# Editing a nanobody against a MarR family regulator

Target, a MarR family transcriptional regulator (possibly one domain of it): MGKNKRPADIYLRFLQLAEALRGLPALPSLDPLEDRILAFIARAGQEQQRLSVRDLMAQSEFGSPAMLHTRLKSMREKGWIVLADTEDPRRKQVELSQAAWLHFDKLSKCLVQATRDK

Starting nanobody: QVQLVESGGGLVQPRGSLRLSCAASGFTFDILNMSWYRQAPGKEREMVSTIFITDDDTNYSDSVKGRFTISRDNAKNTVYLHMNSLKPEDTAVYYCNARAAGESPWGQGTQVTVSS

In silico complex, binder last:
Amino acid sequence: MGKNKRPADIYLRFLQLAEALRGLPALPSLDPLEDRILAFIARAGQEQQRLSVRDLMAQSEFGSPAMLHTRLKSMREKGWIVLADTEDPRRKQVELSQAAWLHFDKLSKCLVQATRDK
Amino acid sequence: QVQLVESGGGLVQPRGSLRLSCAASGFTFDILNMSWYRQAPGKEREMVSTIFITDDDTNYSDSVKGRFTISRDNAKNTVYLHMNSLKPEDTAVYYCNARAAGESPWGQGTQVTVSS
């Protein structure tokens, strides 16, 4: 961090760099509930926890089971998540897609650049 | 004032090679990445290749993977596109673009023509 800069300048610079990504191919936007669901799925993946649709339905904060299924279908169609096979063909694991991981990798580049001196 | 100046275009035979250069000057803001785009007559401008400044990570469109290489020289603020195994469908005006916080300047373009 530069000696003449406020800590907030790093975050604001990150926001500007992240906005610059909009000119590259990007996944379609998510609504606020979908963002919360995505964050939950991402945390499970970082903790190496397997996450089923049933596990997500157990989270009352995501609404009714019907609303959740609709949202998961939308998030899959937008390319944010995939349903992966497990050893039990009746149970699917919900995971971030490869495109979602690549998107977060690009955001991470913005974060790193925002912390560096120019 | 920010300027991007492309050079290296020209007429080339099929399966030939060509190297494009984009020299950048006057930058006052952070550059996230630099890219090559191309536009053939009657078509939309399309991304060809991108290089990220932080770590030199590269991306290529499917149509050029394995044939084109993007690179840069930090000391000279210059980005290159080395084009190999050229095909008539690579004929286009090639544009350099820099994506930066606040704006995304373009060069004027350089014509690449691959004879049929």

The target site combined helical residues between R13 and L21 and between K106 and Q113 with loop residues R22, G23, L24, R116 and K118. Numbering is sequential along each chain, without an antibody scheme.

All structures and binding verdicts here came from computation, not experiment. Each trial edited the nanobody's best design so far, called the reference, and was compared with it. The first reference was the starting sequence, which had no reliable predicted pose.

## The CDR loops

Trial 1 changed N to D at position 33 in CDR1 and D to I at position 55 in CDR2, and scored below the reference. Neither design docked convincingly, so contacts offered no explanation.

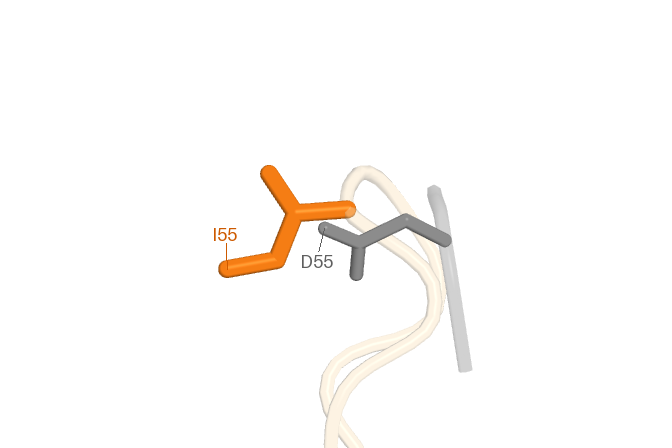
D55I, with the old binder overlaid on the new pose and no target residue near enough to draw; close-ups show old side chains gray, new ones orange and target residues blue. Here and below, any dashes link polar atoms that lie close in one sampled model; only those that persist from model to model count as bonds in the text.

Trial 2 combined D to S at position 30, F to V at position 52 and A to G at position 100 in CDR3, and came out behind in the prediction. Trimming a side chain in each loop left the placement uncertain.

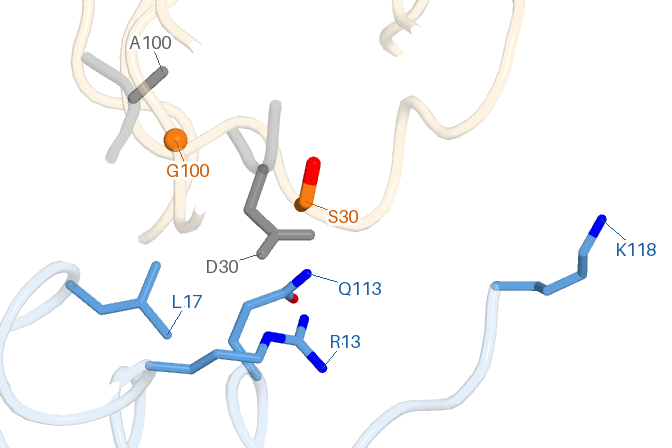
D30S and A100G with target R13, L17, Q113 and K118.

In trial 3, L to F at position 32 with R to P at position 99 was computed to be unfavorable. Proline restricts a loop's backbone, but without a dependable pose neither edit could be blamed.

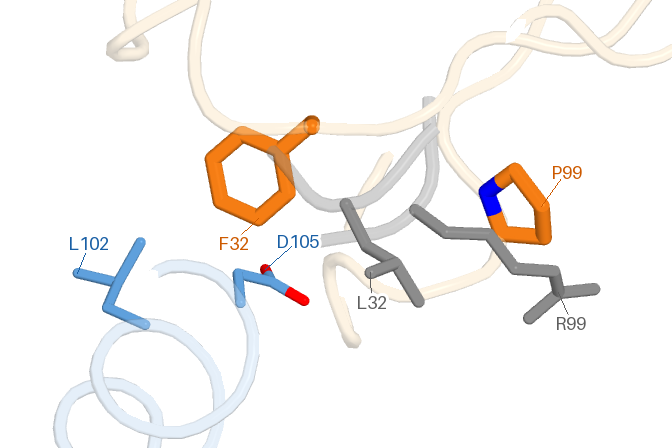
L32F and R99P with target L102 and D105, the old binder overlaid on the new pose.

Trial 4, N to W at position 33, scored below the reference. The large aromatic ring brought no settled binding mode.

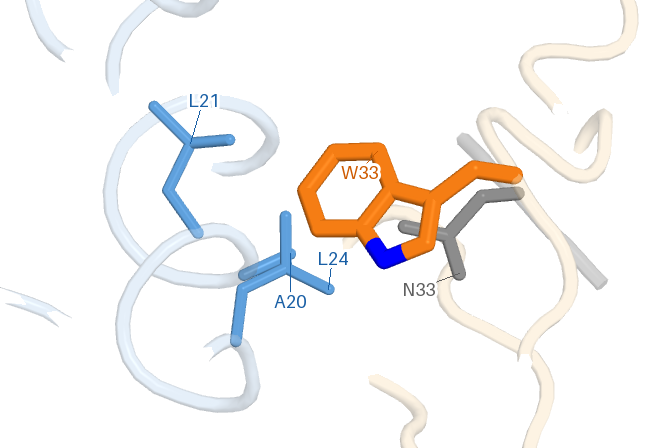
N33W with target A20, L21 and L24.

Trial 5, F to Q at position 52, came out behind in the prediction. A polar amide replaced a nonpolar ring, and docking remained unresolved.

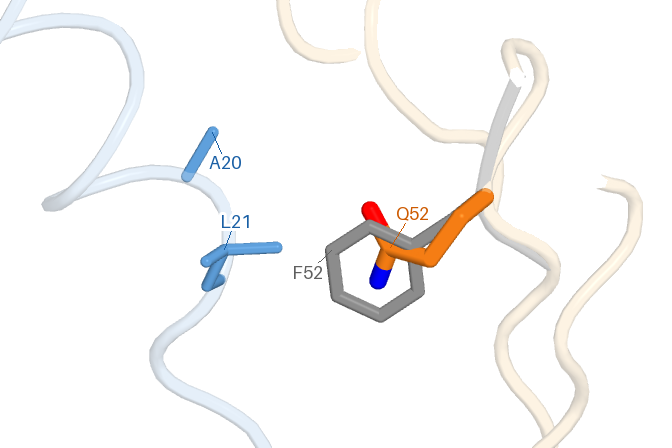
F52Q with target A20 and L21, the old binder overlaid on the new pose.

Trial 6 changed L to V at position 32, F to W at position 52 and T to V at position 54, and scored above the reference, replacing it. A credible pose now appeared. Binder V32 sat against target L17, A20 and L21, binder W52 against target L21, L24 and K106, and binder V54 against target K109. Nonpolar side chains plausibly suited this patch of leucines and lysine stems, though no edit could be credited alone.

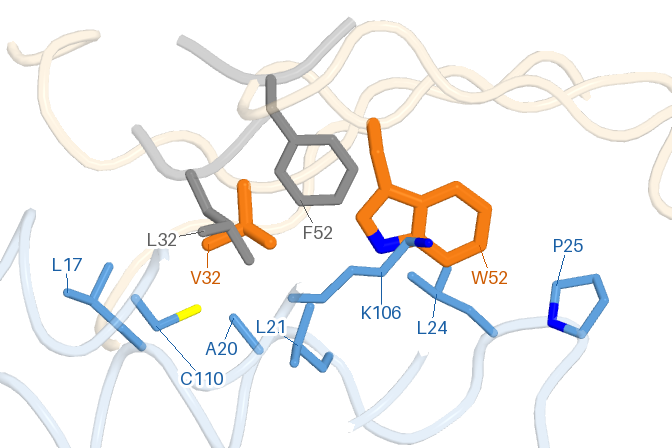
L32V and F52W with target L17, A20, L21, L24, P25, K106 and C110.

## Position 29 in CDR1

Trial 7, F to I at position 29, was computed to be strongly unfavorable. Binder F29 had rested against target R13, Q113, R116, D117 and K118, with a backbone hydrogen bond to Q113. With isoleucine, the pose became unreliable.

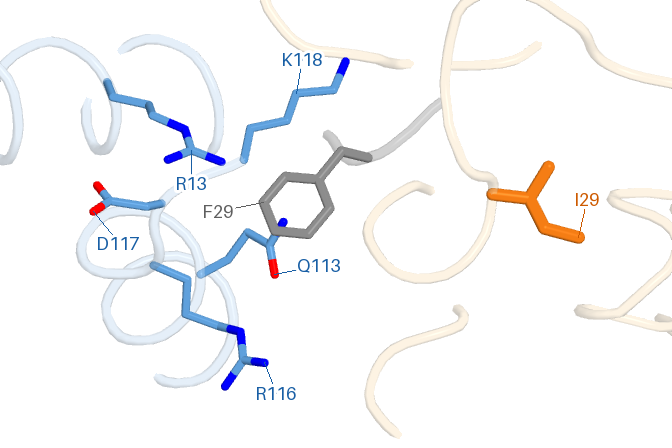
F29I overlaid on the earlier pose, with target R13, Q113, R116, D117 and K118.

Trial 8, F to S at position 29, came out far ahead in the prediction and became the reference. Serine made no lasting target contact, but the nanobody shifted. Its I31 gained a backbone hydrogen bond to target Q113, its W52 reached target K109, and its V54 reached target V112. Meanwhile, binder F27 left target K118, binder D30 lost a hydrogen bond to target Q113, and binder V32 left target L21.

Removing the ring could not be the whole explanation, since isoleucine removed it too. A small polar residue may have allowed a seating that neither bulky hydrophobe permitted.

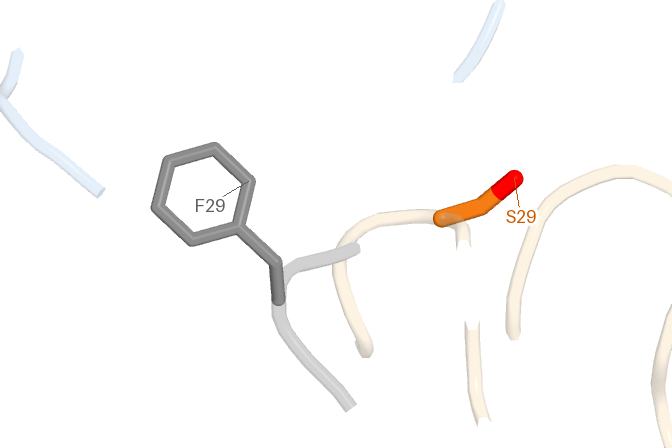
F29S, with the old binder overlaid on the new pose and no target residue near enough to draw.

## The helical face and its charged rim

Trial 9 paired V to D at position 32 with R to K at position 99 and scored far below the reference. Binder V32 had covered target L17 and A20, while binder R99 lay against target L24 and hydrogen-bonded to the backbone of A20 and R22. No trustworthy pose remained. Burying a carboxylate could have been costly, as could trading arginine's broad hydrogen-bonding group for an amine.

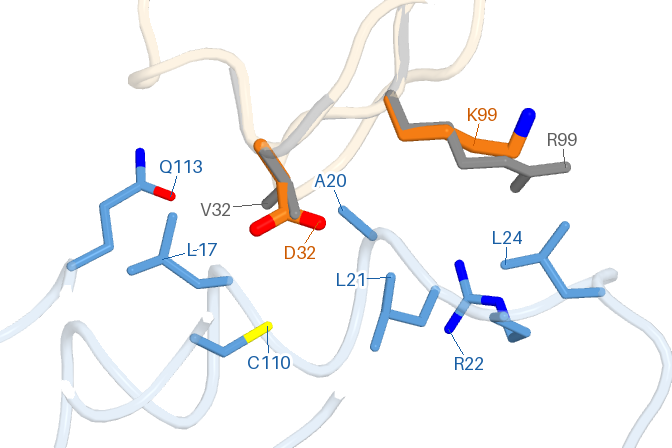
R99K and V32D overlaid on the earlier pose, with target L17, A20, L21, R22, L24, C110 and Q113.

In trial 10, V to T at position 32, D to Y at position 57 and A to M at position 101 were together computed to be strongly unfavorable. The edits put a hydroxyl at the nonpolar contact with target L17 and A20, removed binder D57's salt bridge to target K109, and enlarged the residue touching target Q16. Any of these might have unsettled the pose, which was no longer dependable.

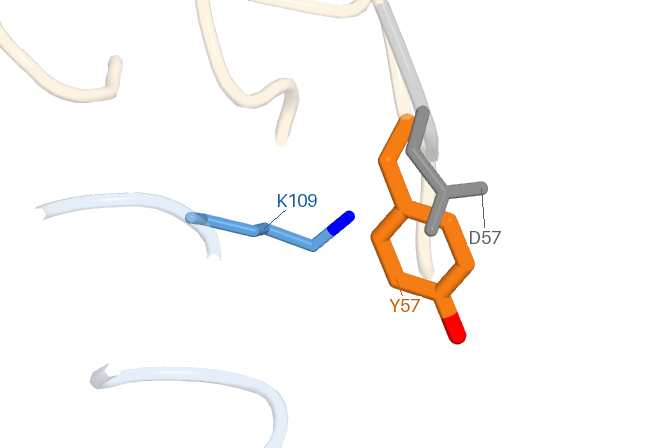
D57Y overlaid on the earlier pose, with target K109.

Trial 11 changed D to S at position 30 and D to R at position 55, and fell far behind in the prediction. These binder aspartates had formed salt bridges with target R13 and K109, respectively, and D30 had also touched target L17 and K118. Removing both acids and adding a positive charge probably suited the basic rim poorly, and docking became uncertain.

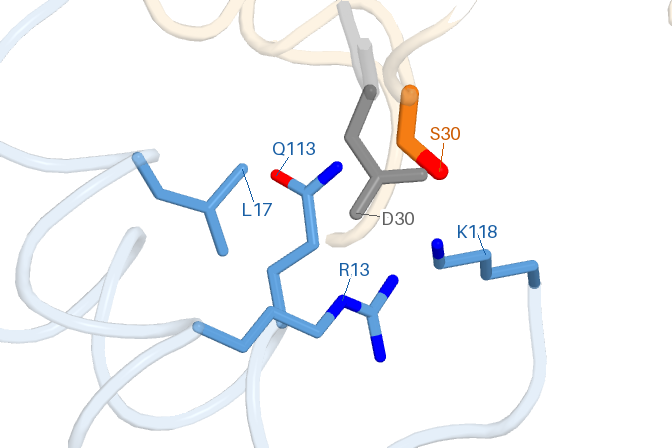
D30S overlaid on the earlier pose, with target R13, L17, Q113 and K118.

Trial 12, N to L at position 33 with M to I at position 34, scored above the reference and was carried forward. Binder N33 had only grazed target L21, and leucine brushed both L21 and L24. Position 34 made no persistent contact before or after. Leucine may have matched its nonpolar surroundings better, but such faint contacts did not really explain the gain.

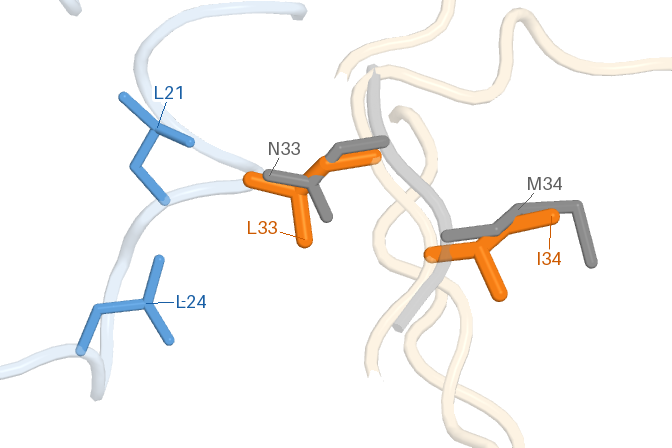
N33L and M34I with target L21 and L24.

Trial 13 combined D to V at position 30, R to L at position 99 and A to E at position 101, and was computed to be strongly unfavorable. Position 30 gave up its salt bridge to target R13 and its contact with L17, touching K118 instead. Binder L99 met target A20 and L21, but could not make arginine's hydrogen bond to the R22 backbone. Position 101 moved from target Q16 to R13 and L17.

The shifted nanobody gained contacts, including its Y37 with target P25 and its W106 with target L24, but its I31 lost the bond to target Q113. The new packing apparently could not replace the lost polar interactions.

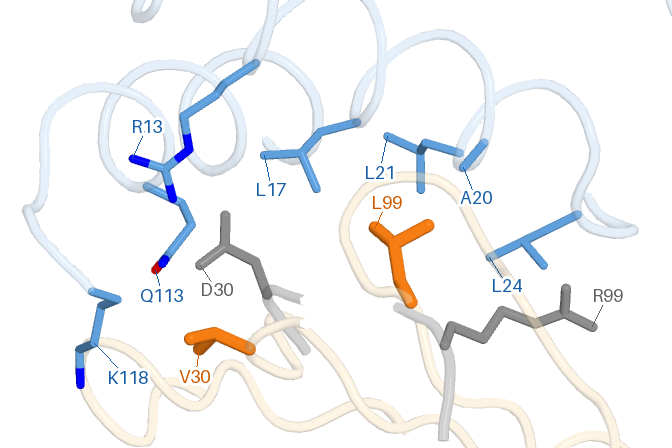
R99L and D30V with target R13, L17, A20, L21, L24, Q113 and K118.

## CDR2 and the surface around target K109

Trial 14 changed V to H at position 32, V to R at position 54 and D to K at position 55, and scored far below the reference. Binder V54 had nestled against target K109, V112, Q113 and R116, with a backbone hydrogen bond to R116. The variant lacked a convincing pose. Repulsion from target K109 and R116, loss of binder D55's salt bridge, or histidine crowding target L17 and A20 could each have contributed.

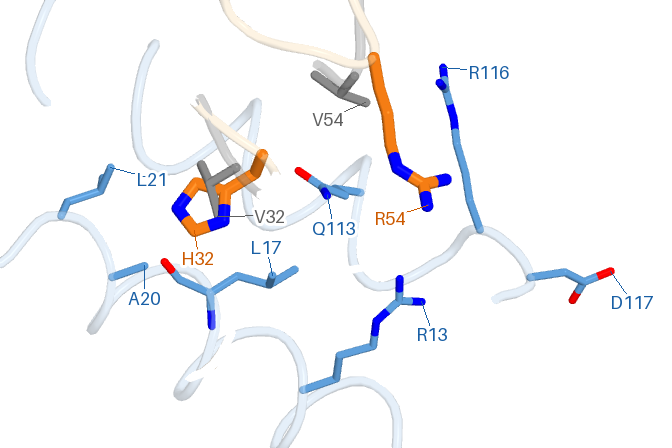
V54R and V32H overlaid on the earlier pose, with target R13, L17, A20, L21, Q113, R116 and D117.

Trial 15 made I to Y at position 31, D to E at position 55 and D to I at position 57, and came out far behind in the prediction. Binder I31 had bonded through its backbone to target Q113, and both aspartates had paired with target K109. The variant could not be placed reliably. Glutamate kept one negative charge, but the accompanying edits obscured whether it was tolerated.

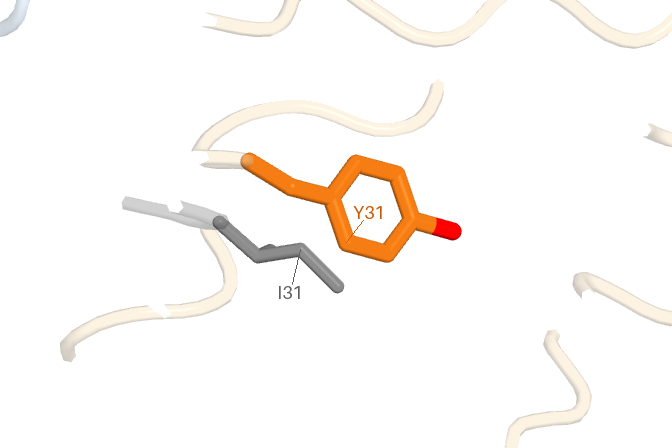
I31Y, with no target residue near enough to draw.

Trial 16, W to M at position 52, was computed to be unfavorable. Methionine kept tryptophan's contacts with target K106 and K109 but lost L21. New contacts, including binder V32 with target C110 and binder Y37 with target P25, did not compensate. This single edit suggested that the broad indole helped by spanning both helices.

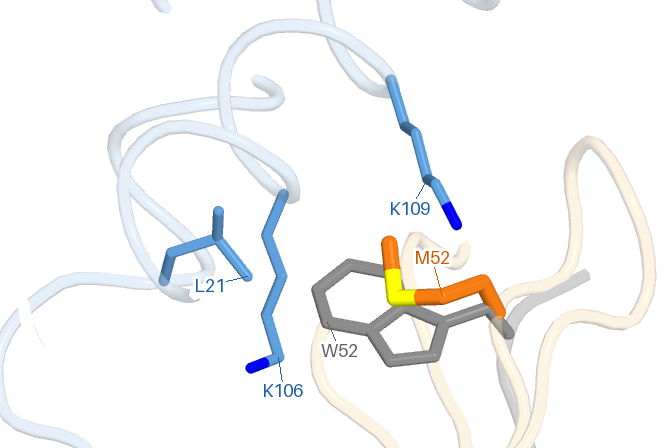
W52M with target L21, K106 and K109.

Trial 17 paired V to P at position 54 with R to K at position 99 and scored far below the reference. Proline retained only target K109, losing V112, Q113 and R116, including the backbone bond. Lysine retained target A20 but lost L24 and the bond to the R22 backbone. The nanobody shifted, with its S29 replacing its I31 as backbone partner to target Q113. Either edit could have driven the decline.

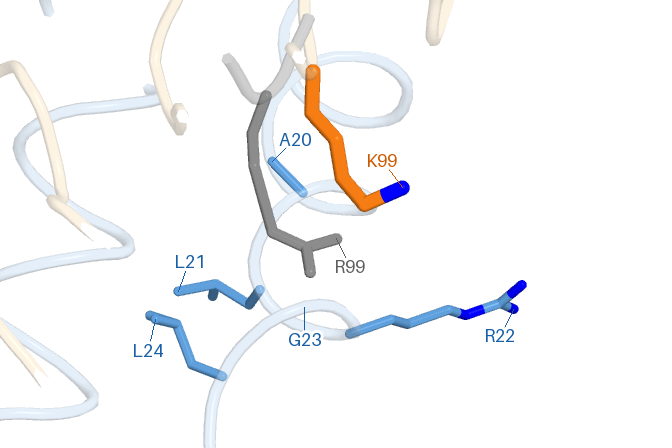
R99K with target A20, L21, R22, G23 and L24.

## The whole interface

The best design came from trial 12 and carried S29, V32, L33, I34, W52 and V54. It scored far above the start, with a moderately confident predicted interface.

Final nanobody: QVQLVESGGGLVQPRGSLRLSCAASGFTSDIVLISWYRQAPGKEREMVSTIWIVDDDTNYSDSVKGRFTISRDNAKNTVYLHMNSLKPEDTAVYYCNARAAGESPWGQGTQVTVSS

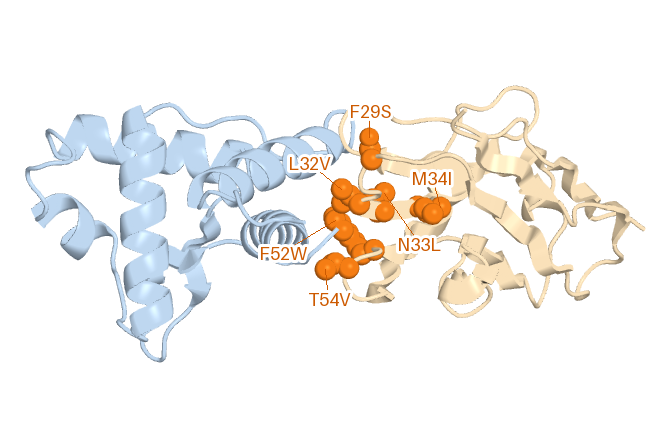
The final complex, with the target pale blue, the binder pale orange and side chains differing from the start as orange spheres.

The predictions favored a nonpolar center with acidic partners around it. In that center, a compact binder V32 covered target L17 and A20, a broad binder W52 linked target L21 to K106 and K109, and binder V54 fitted between target K109, V112, Q113 and R116. At the rim, binder D30 paired with target R13, and binder D55 and D57 with target K109. Binder R99 hydrogen-bonded to the target R22 backbone, binder A101 touched target Q16, and the backbones of binder I31 and V54 bonded to target Q113 and R116, respectively.

Single edits supported a small polar serine at binder position 29 and tryptophan over methionine at 52. The other preferences rested on combined edits and were less certain. On that evidence, the predictions favored avoiding polar residues at binder position 32, proline at 54, positive charges at 54 and 55, and any loss of the rim acids or of R99.